Client: A tyrosine on one strand of my target meets both strands of a 65-residue minibinder. The target is the RNA 2',3'-cyclic phosphodiesterase from Candidatus Roizmanbacteria.

Its sequence is: MKLFIAIKPNTEVNQAIYQQISPLIKKYPWFELTDPNNYHITLQYIGETDKKKEIILYLKDLVKKYKSFYLFTRGMAMFSKQQLTIYVNFYREKIVEQIANELALQEGNFFPHLTVARTKISSKQQYFALQKRLAQMKIEGQIDVSKIYLLNSRTNQGKLEYEEIESFKLLK

The starting binder is: SEKRKIKYLFFKIQIENLNRAHANGETTLDAFDFKDDQKITVKLESEADYQYQMSQLLKLLKKNS

Predicted complex (target, then binder):
Amino acid sequence: MKLFIAIKPNTEVNQAIYQQISPLIKKYPWFELTDPNNYHITLQYIGETDKKKEIILYLKDLVKKYKSFYLFTRGMAMFSKQQLTIYVNFYREKIVEQIANELALQEGNFFPHLTVARTKISSKQQYFALQKRLAQMKIEGQIDVSKIYLLNSRTNQGKLEYEEIESFKLLK
Amino acid sequence: SEKRKIKYLFFKIQIENLNRAHANGETTLDAFDFKDDQKITVKLESEADYQYQMSQLLKLLKKNS
Repeated sequence: MKLFIAIKPNTEVNQAIYQQISPLIKKYPWFELTDPNNYHITLQYIGETDKKKEIILYLKDLVKKYKSFYLFTRGMAMFSKQQLTIYVNFYREKIVEQIANELALQEGNFFPHLTVARTKISSKQQYFALQKRLAQMKIEGQIDVSKIYLLNSRTNQGKLEYEEIESFKLLK
Repeated sequence: SEKRKIKYLFFKIQIENLNRAHANGETTLDAFDFKDDQKITVKLESEADYQYQMSQLLKLLKKNS
């Protein structure tokens, strides 16, 4: 089991985002696309563990402190680590920052982002061209965040799946 | 505090996974990049790789305790 804590958009929002990134996909057909059914915002990665029950008990208490909120999509950006991660970003939202800070192992770096693609890039020229293109994109949408999720990352018949272990309802 | 309890649990999980992967002779490990709050895959091909990863986790654990 490879556990993580996340926010999930509904299917309608996932499809709307996917349709809006289609010009990018057409321009860069070699991108490794995230399946829209797997779209999410990671709050914290956990990993393999036998401590699932302890995590569930903590999350049940955590959500009692926070109201439901909306995340509003803004545009596109990327970051580079082992490869380029291309994502939808959001307007600032205080509640999600507070939740992420409570879960964070080290302060300061959380920002909500929804990964739509990954790629390797072979030149500085291609990197800066992509960066500029992403900065010009606007993405319309909103996520009604009424729950947070404990998810299991697994591969089933070669396909990446995120199995819901439990959902946790925020306050109204 | 409850925040400190859950953060300690997450550190303990990372240490346990690193030790299990090393003991099993695995050459990579899915890990968490605490600096950039993202999952990464780390090399675990040698004793030096293991000692490096363990030292990074212990530094972060000390910093948070």

Consultant: That tyrosine is Y45. Every structure and outcome here is a model's prediction, plausible but unconfirmed by measurement. We compare each mutant with the parent sequence, meaning the best design so far.

Client: Binder strand residue D37 rests against target N109 and hydrogen bonds to the F110 backbone. Would D37->G outperform the start?

Consultant: Yes, predicted binding is far stronger. G37 makes a backbone-to-backbone hydrogen bond with target Y45, probably because removing the side chain lets the two strands approach. This becomes the parent sequence.

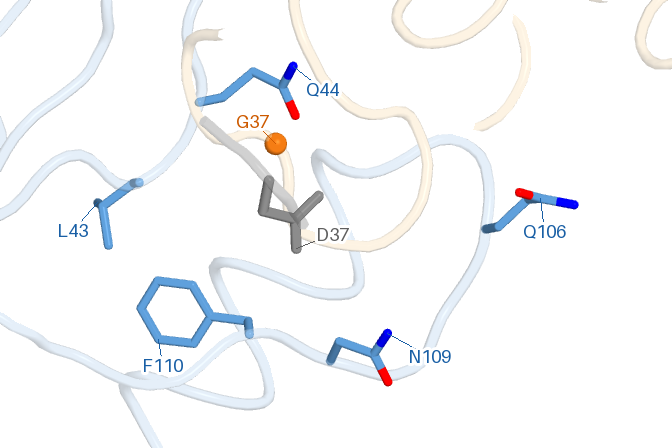
D37->G near target Q44, N109 and F110, with the old side chain gray, the new one orange and target residues blue. The close-ups each come from a single predicted structure, whose polar contacts are dashed; the discussion ignores those that don't recur across predictions.

Client: In the binder's first helix, L9 contacts target K51 and R20 grazes E48. Would L9->Y/R20->P hold on more firmly?

Consultant: No, the prediction is far less firmly, and the binder cannot be placed reliably. Proline may disrupt the helix, or tyrosine may crowd the interface; the pair cannot separate these effects.

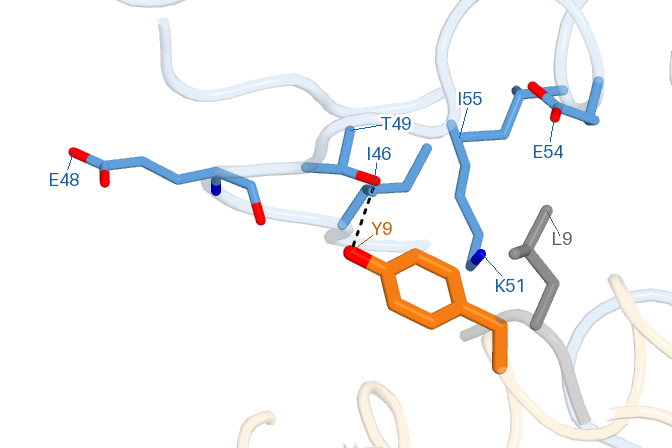
L9->Y near target K51, E54 and I55.

Client: Binder loop residue D36 lies against target F110. What happens if I introduce D36->T?

Consultant: Predicted binding stays put, so the parent sequence stands. Threonine only brushes target L43, N109 and F110, and the tie suggests that the aspartate contributes little.

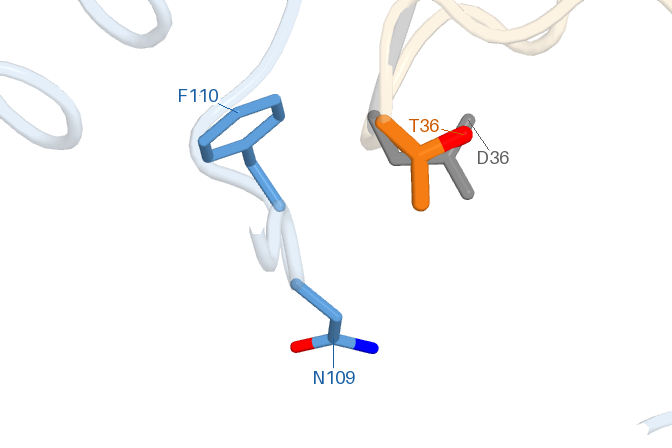
D36->T beside target N109 and F110.

Client: Binder N24 has no consistent target partner, while loop residue K35 touches target Q106 and bonds backbone to backbone with N109. Will N24->T/K35->D engage more strongly?

Consultant: No, about as strongly in the model. D35 hydrogen bonds to Q106 and keeps the N109 bond. A backbone bond needs no particular charge, which may explain why the reversal is tolerated.

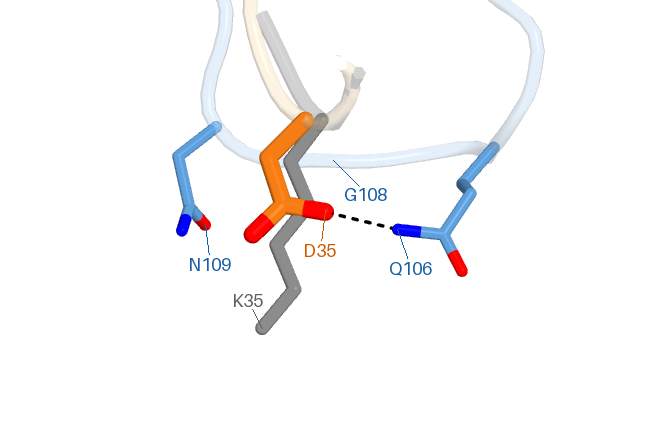
K35->D with target Q106, G108 and N109.

Client: Binder helix residue F11 and loop residue F34 both touch target L105, and F34 shares a backbone bond with Q106. Is binding lower or higher after F11->T/F34->V?

Consultant: Higher, by prediction, and both replacements join the parent sequence. T11 hardly reaches L105, but V34 nestles against L105 and Q106 and bonds to both backbones. Less bulk may let the loops sit closer, though neither replacement earns the credit alone.

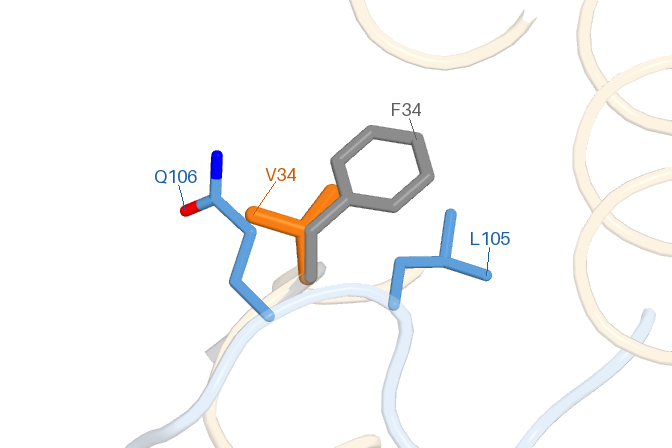
F34->V beside target L105 and Q106.

Client: Binder K35 now touches target G108, and N64, in the second helix, skims L105. Can I order K35->F/N64->D without losing binding?

Consultant: No, binding is expected to drop. F35 lies against Q106 and G108, but binder V34 loses its packing against Q106, and D64 finds no lasting partner. The ring may displace its neighbor, or the new charge may be unfavorable near L105.

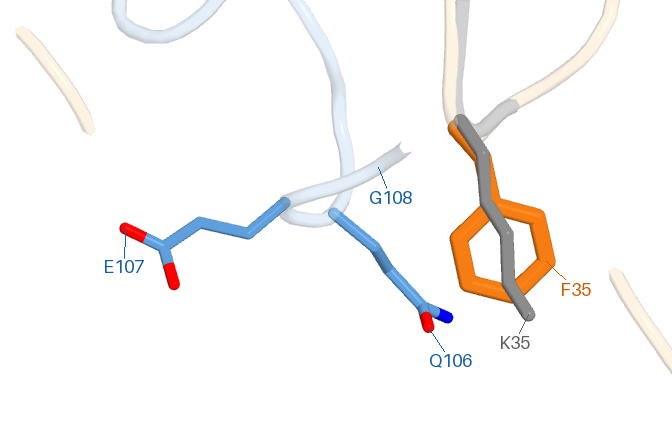
K35->F with target Q106, E107 and G108.

Client: Binder helix residue N17 touches target E48 and hydrogen bonds to its backbone, while strand residue A31 grazes Y45. True or false: N17->Y/A31->I would outperform the parent sequence.

Consultant: False, it is predicted to underperform badly. Y17 still touches E48 but lacks the hydrogen bond, I31 merely brushes Y45, and binder F10 loses target I55. The bulky tyrosine may unseat the helix, although A31->I could share the blame.

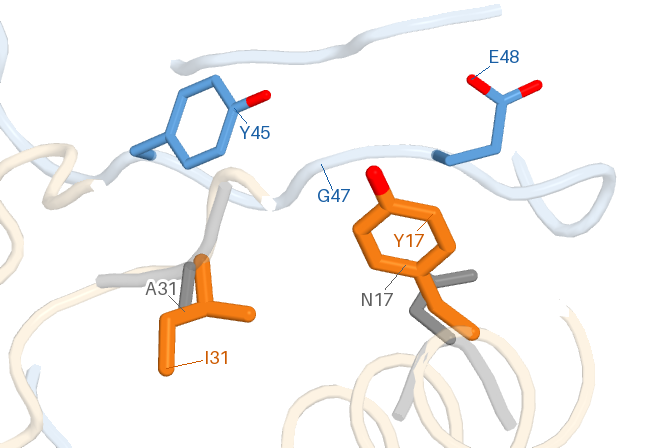
N17->Y/A31->I near target Y45, G47 and E48.

Client: Binder V34 has its contacts with target L105 and Q106, and strand residue T41 bonds through its backbone to Q82. Would V34->L/T41->P grip more firmly?

Consultant: No, the modelled grip is about as firm as before. L34 keeps valine's packing and both backbone bonds, so leucine seems to fit too. P41 leans on Q82 without the hydrogen bond, suggesting that bond is dispensable.

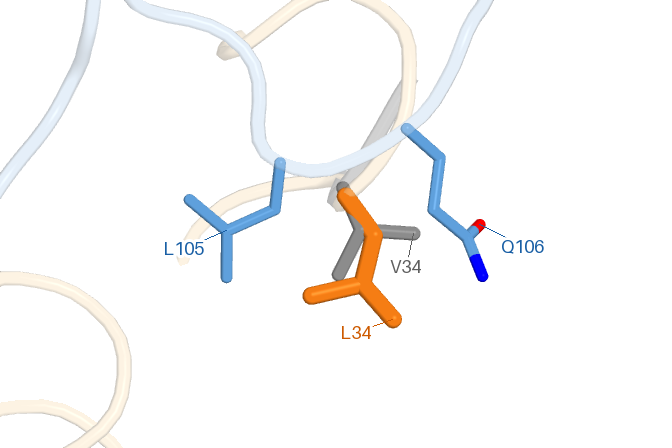
V34->L beside target L105 and Q106.

Client: Suppose I introduce N17->Y/K35->H, where binder N17 bonds to target E48 and K35 touches G108. What happens to binding?

Consultant: Predicted binding decreases. H35 adds hydrogen bonds to target Q106 and the E107 backbone, yet the E48 backbone bond and binder F10's contact with I55 vanish again. Two setbacks sharing N17->Y point toward the tyrosine, without isolating it.

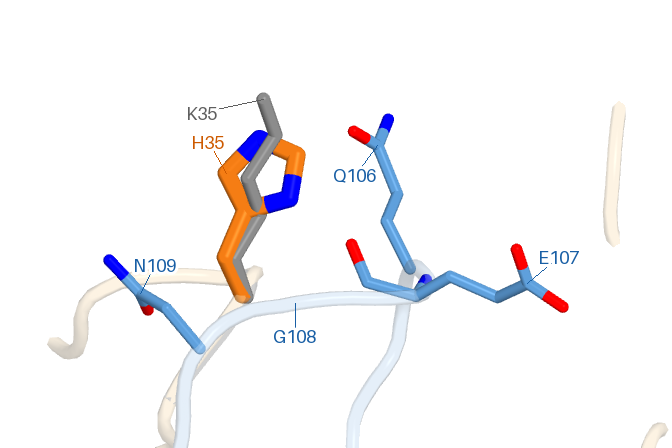
K35->H with target Q106, E107, G108 and N109.

Client: Binder E2, early in the first helix, scarcely reaches target Y58. Strand residue F32 contacts target Q44, Y45, I46 and L105. Will E2->L/F32->A engage more strongly?

Consultant: Yes, more strongly in the prediction, and both enter the parent sequence. L2 settles against target Y58, D61 and L62, while A32 retains only Y45. Binder K5 also gains Y58, and I6 gains L103. Leucine plausibly extends the helix's nonpolar face, and alanine may give it room to settle, but their shares are unknown.

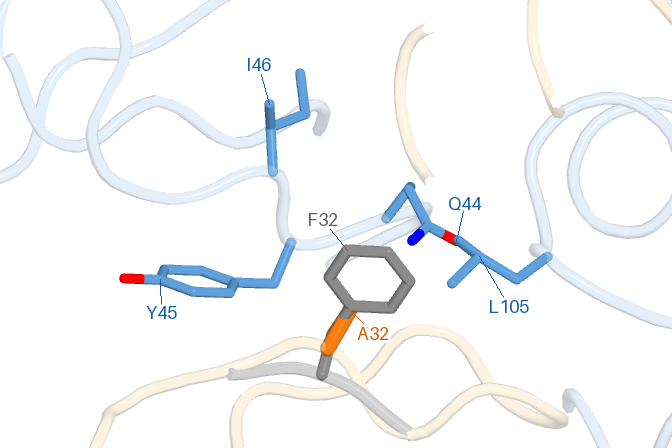
F32->A near target Q44, Y45, I46 and L105.

Client: Binder helix residue K7 hydrogen bonds to the backbones of target N101, E102 and A104, and V34 still pairs with L105 and Q106. Is binding lower or higher after K7->R/V34->I?

Consultant: Neither; computed binding is essentially the same. R7 loses the E102 bond but adds contacts, including a salt bridge to target E107. I34 touches only Q106 and loses both backbone bonds. Gains and losses may cancel.

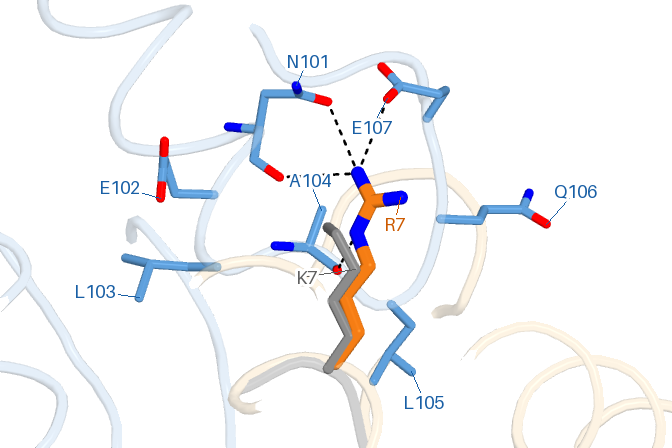
K7->R along target N101 through E107.

Client: Binder helix residue I13 sits against target I46, T49 and K51, with V34 on L105 and Q106. Can I order I13->S/V34->F without worrying?

Consultant: No, predicted binding drops sharply. S13 hydrogen bonds to T49 but gives up isoleucine's packing, and F34 touches L105 and Q106 without the backbone bonds. Lost nonpolar contact and a crowded loop could both contribute.

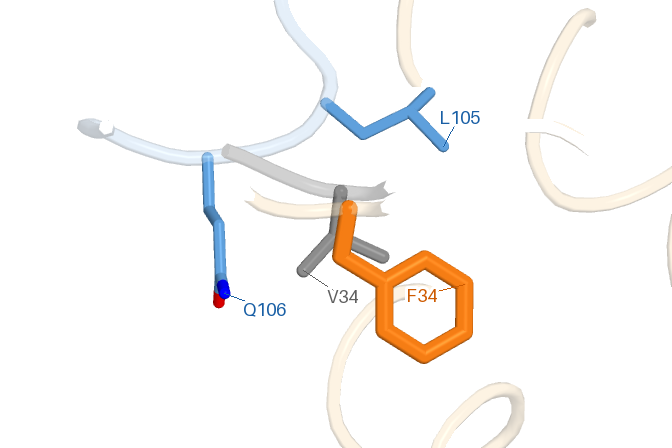
V34->F beside target L105 and Q106.

Client: Binder strand residue D33 forms a salt bridge with target K81. True or false: D33->Q would beat the parent sequence.

Consultant: False, the two are predicted to tie. Q33 hydrogen bonds to K81, so a neutral polar partner appears sufficient.

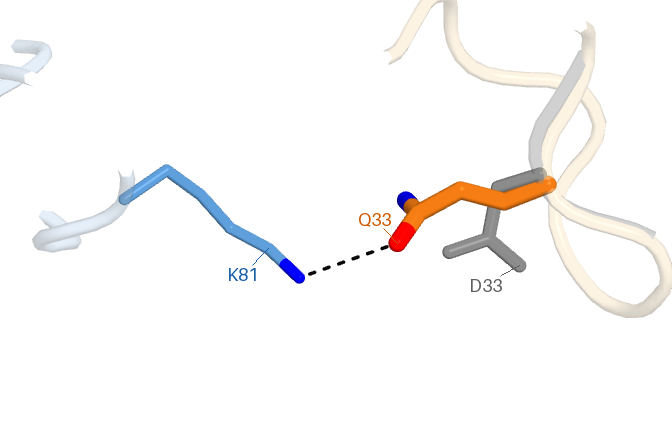
D33->Q beside target K81.

Client: Binder R20 only brushes target E48. With R20->M, would the binder hold on more firmly?

Consultant: No, about as firmly, the model suggests. M20 makes no persistent target contact, and arginine probably has little to lose at this edge of the interface.

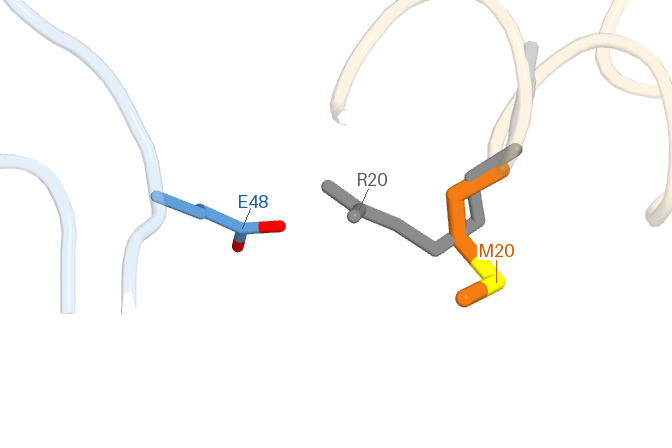
R20->M near target E48.

Client: Binder D36 now forms a salt bridge with target K81 and touches N109. Q56, in the second helix, has no regular target partner. What happens with D36->T/Q56->K?

Consultant: Expected binding stays put. T36 keeps N109 without the salt bridge, and K56 also lacks a partner. That bridge seems to add little, perhaps because binder D33 also pairs with K81.

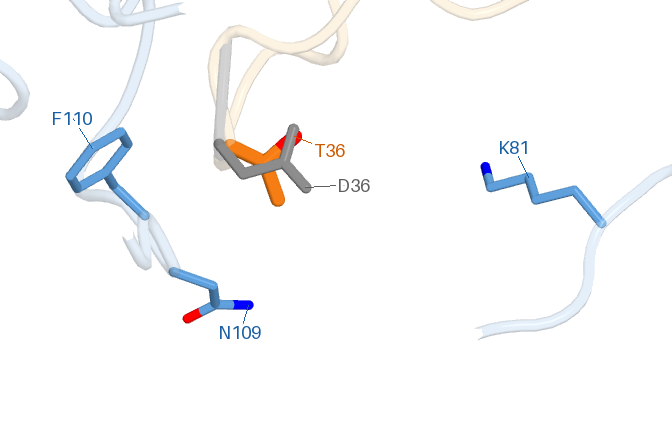
D36->T with target K81, N109 and F110.

Client: With binder R20 grazing target E48, and D36 meeting K81 and N109, will R20->K/D36->G engage more strongly?

Consultant: No, about as strongly by prediction. K20 has no stable target contact, and G36 only skims residues including target N109 and F110. Binder V34 and K35 lose their backbone bonds to L105 and N109, respectively, so the contacts do not readily explain the tie.

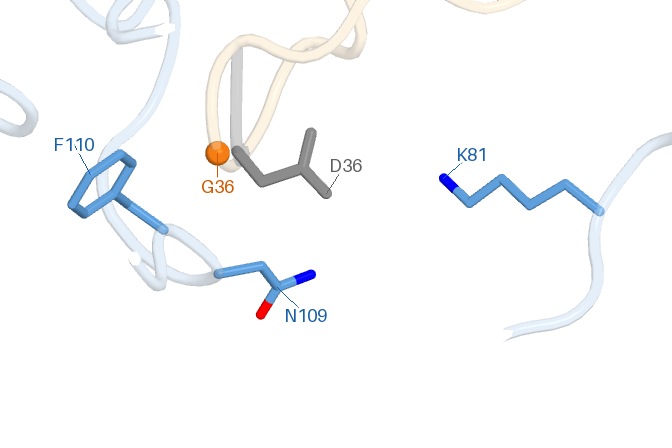
D36->G with target K81, N109 and F110.

Client: Which design comes out best overall?

Consultant: The one carrying E2->L/F11->T/F32->A/F34->V/D37->G. It is predicted to bind far better than the start, with a confidently modelled interface.

Its sequence is: SLKRKIKYLFTKIQIENLNRAHANGETTLDAADVKDGQKITVKLESEADYQYQMSQLLKLLKKNS

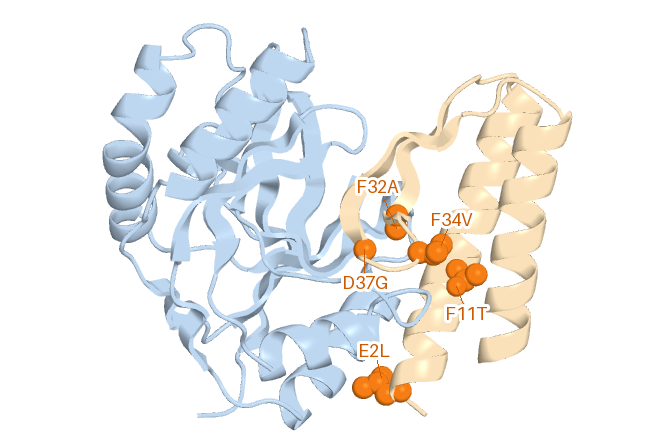
The whole final complex, with the target pale blue, the binder pale orange and side chains that differ from the start as orange spheres.

Client: So what does this target want from a binder?

Consultant: The predictions favor a nonpolar helix face alongside close backbone pairing. On the helix, binder L2, I6, L9, F10 and I13 cover a surface that includes target I46, I55, Y58, L62 and L103. Polar K7 and N17 add hydrogen bonds to the target backbone.

The clearest single preference is glycine over aspartate at binder position 37, pairing with target Y45. Position 34 appears to suit a moderate aliphatic side chain such as valine or leucine against target L105 and Q106, and small residues do well at 11 and 32, though all that evidence comes from paired replacements. Binder positions 33 and 36 tolerate losing their charge, and 20 accepts methionine or lysine.

The predictions argue against proline within the first helix, serine at 13, and aromatic rings at 9, 17, 34 or 35. Each appears in a losing mutant alongside another replacement, so treat them as likely risks whose separate costs are unknown.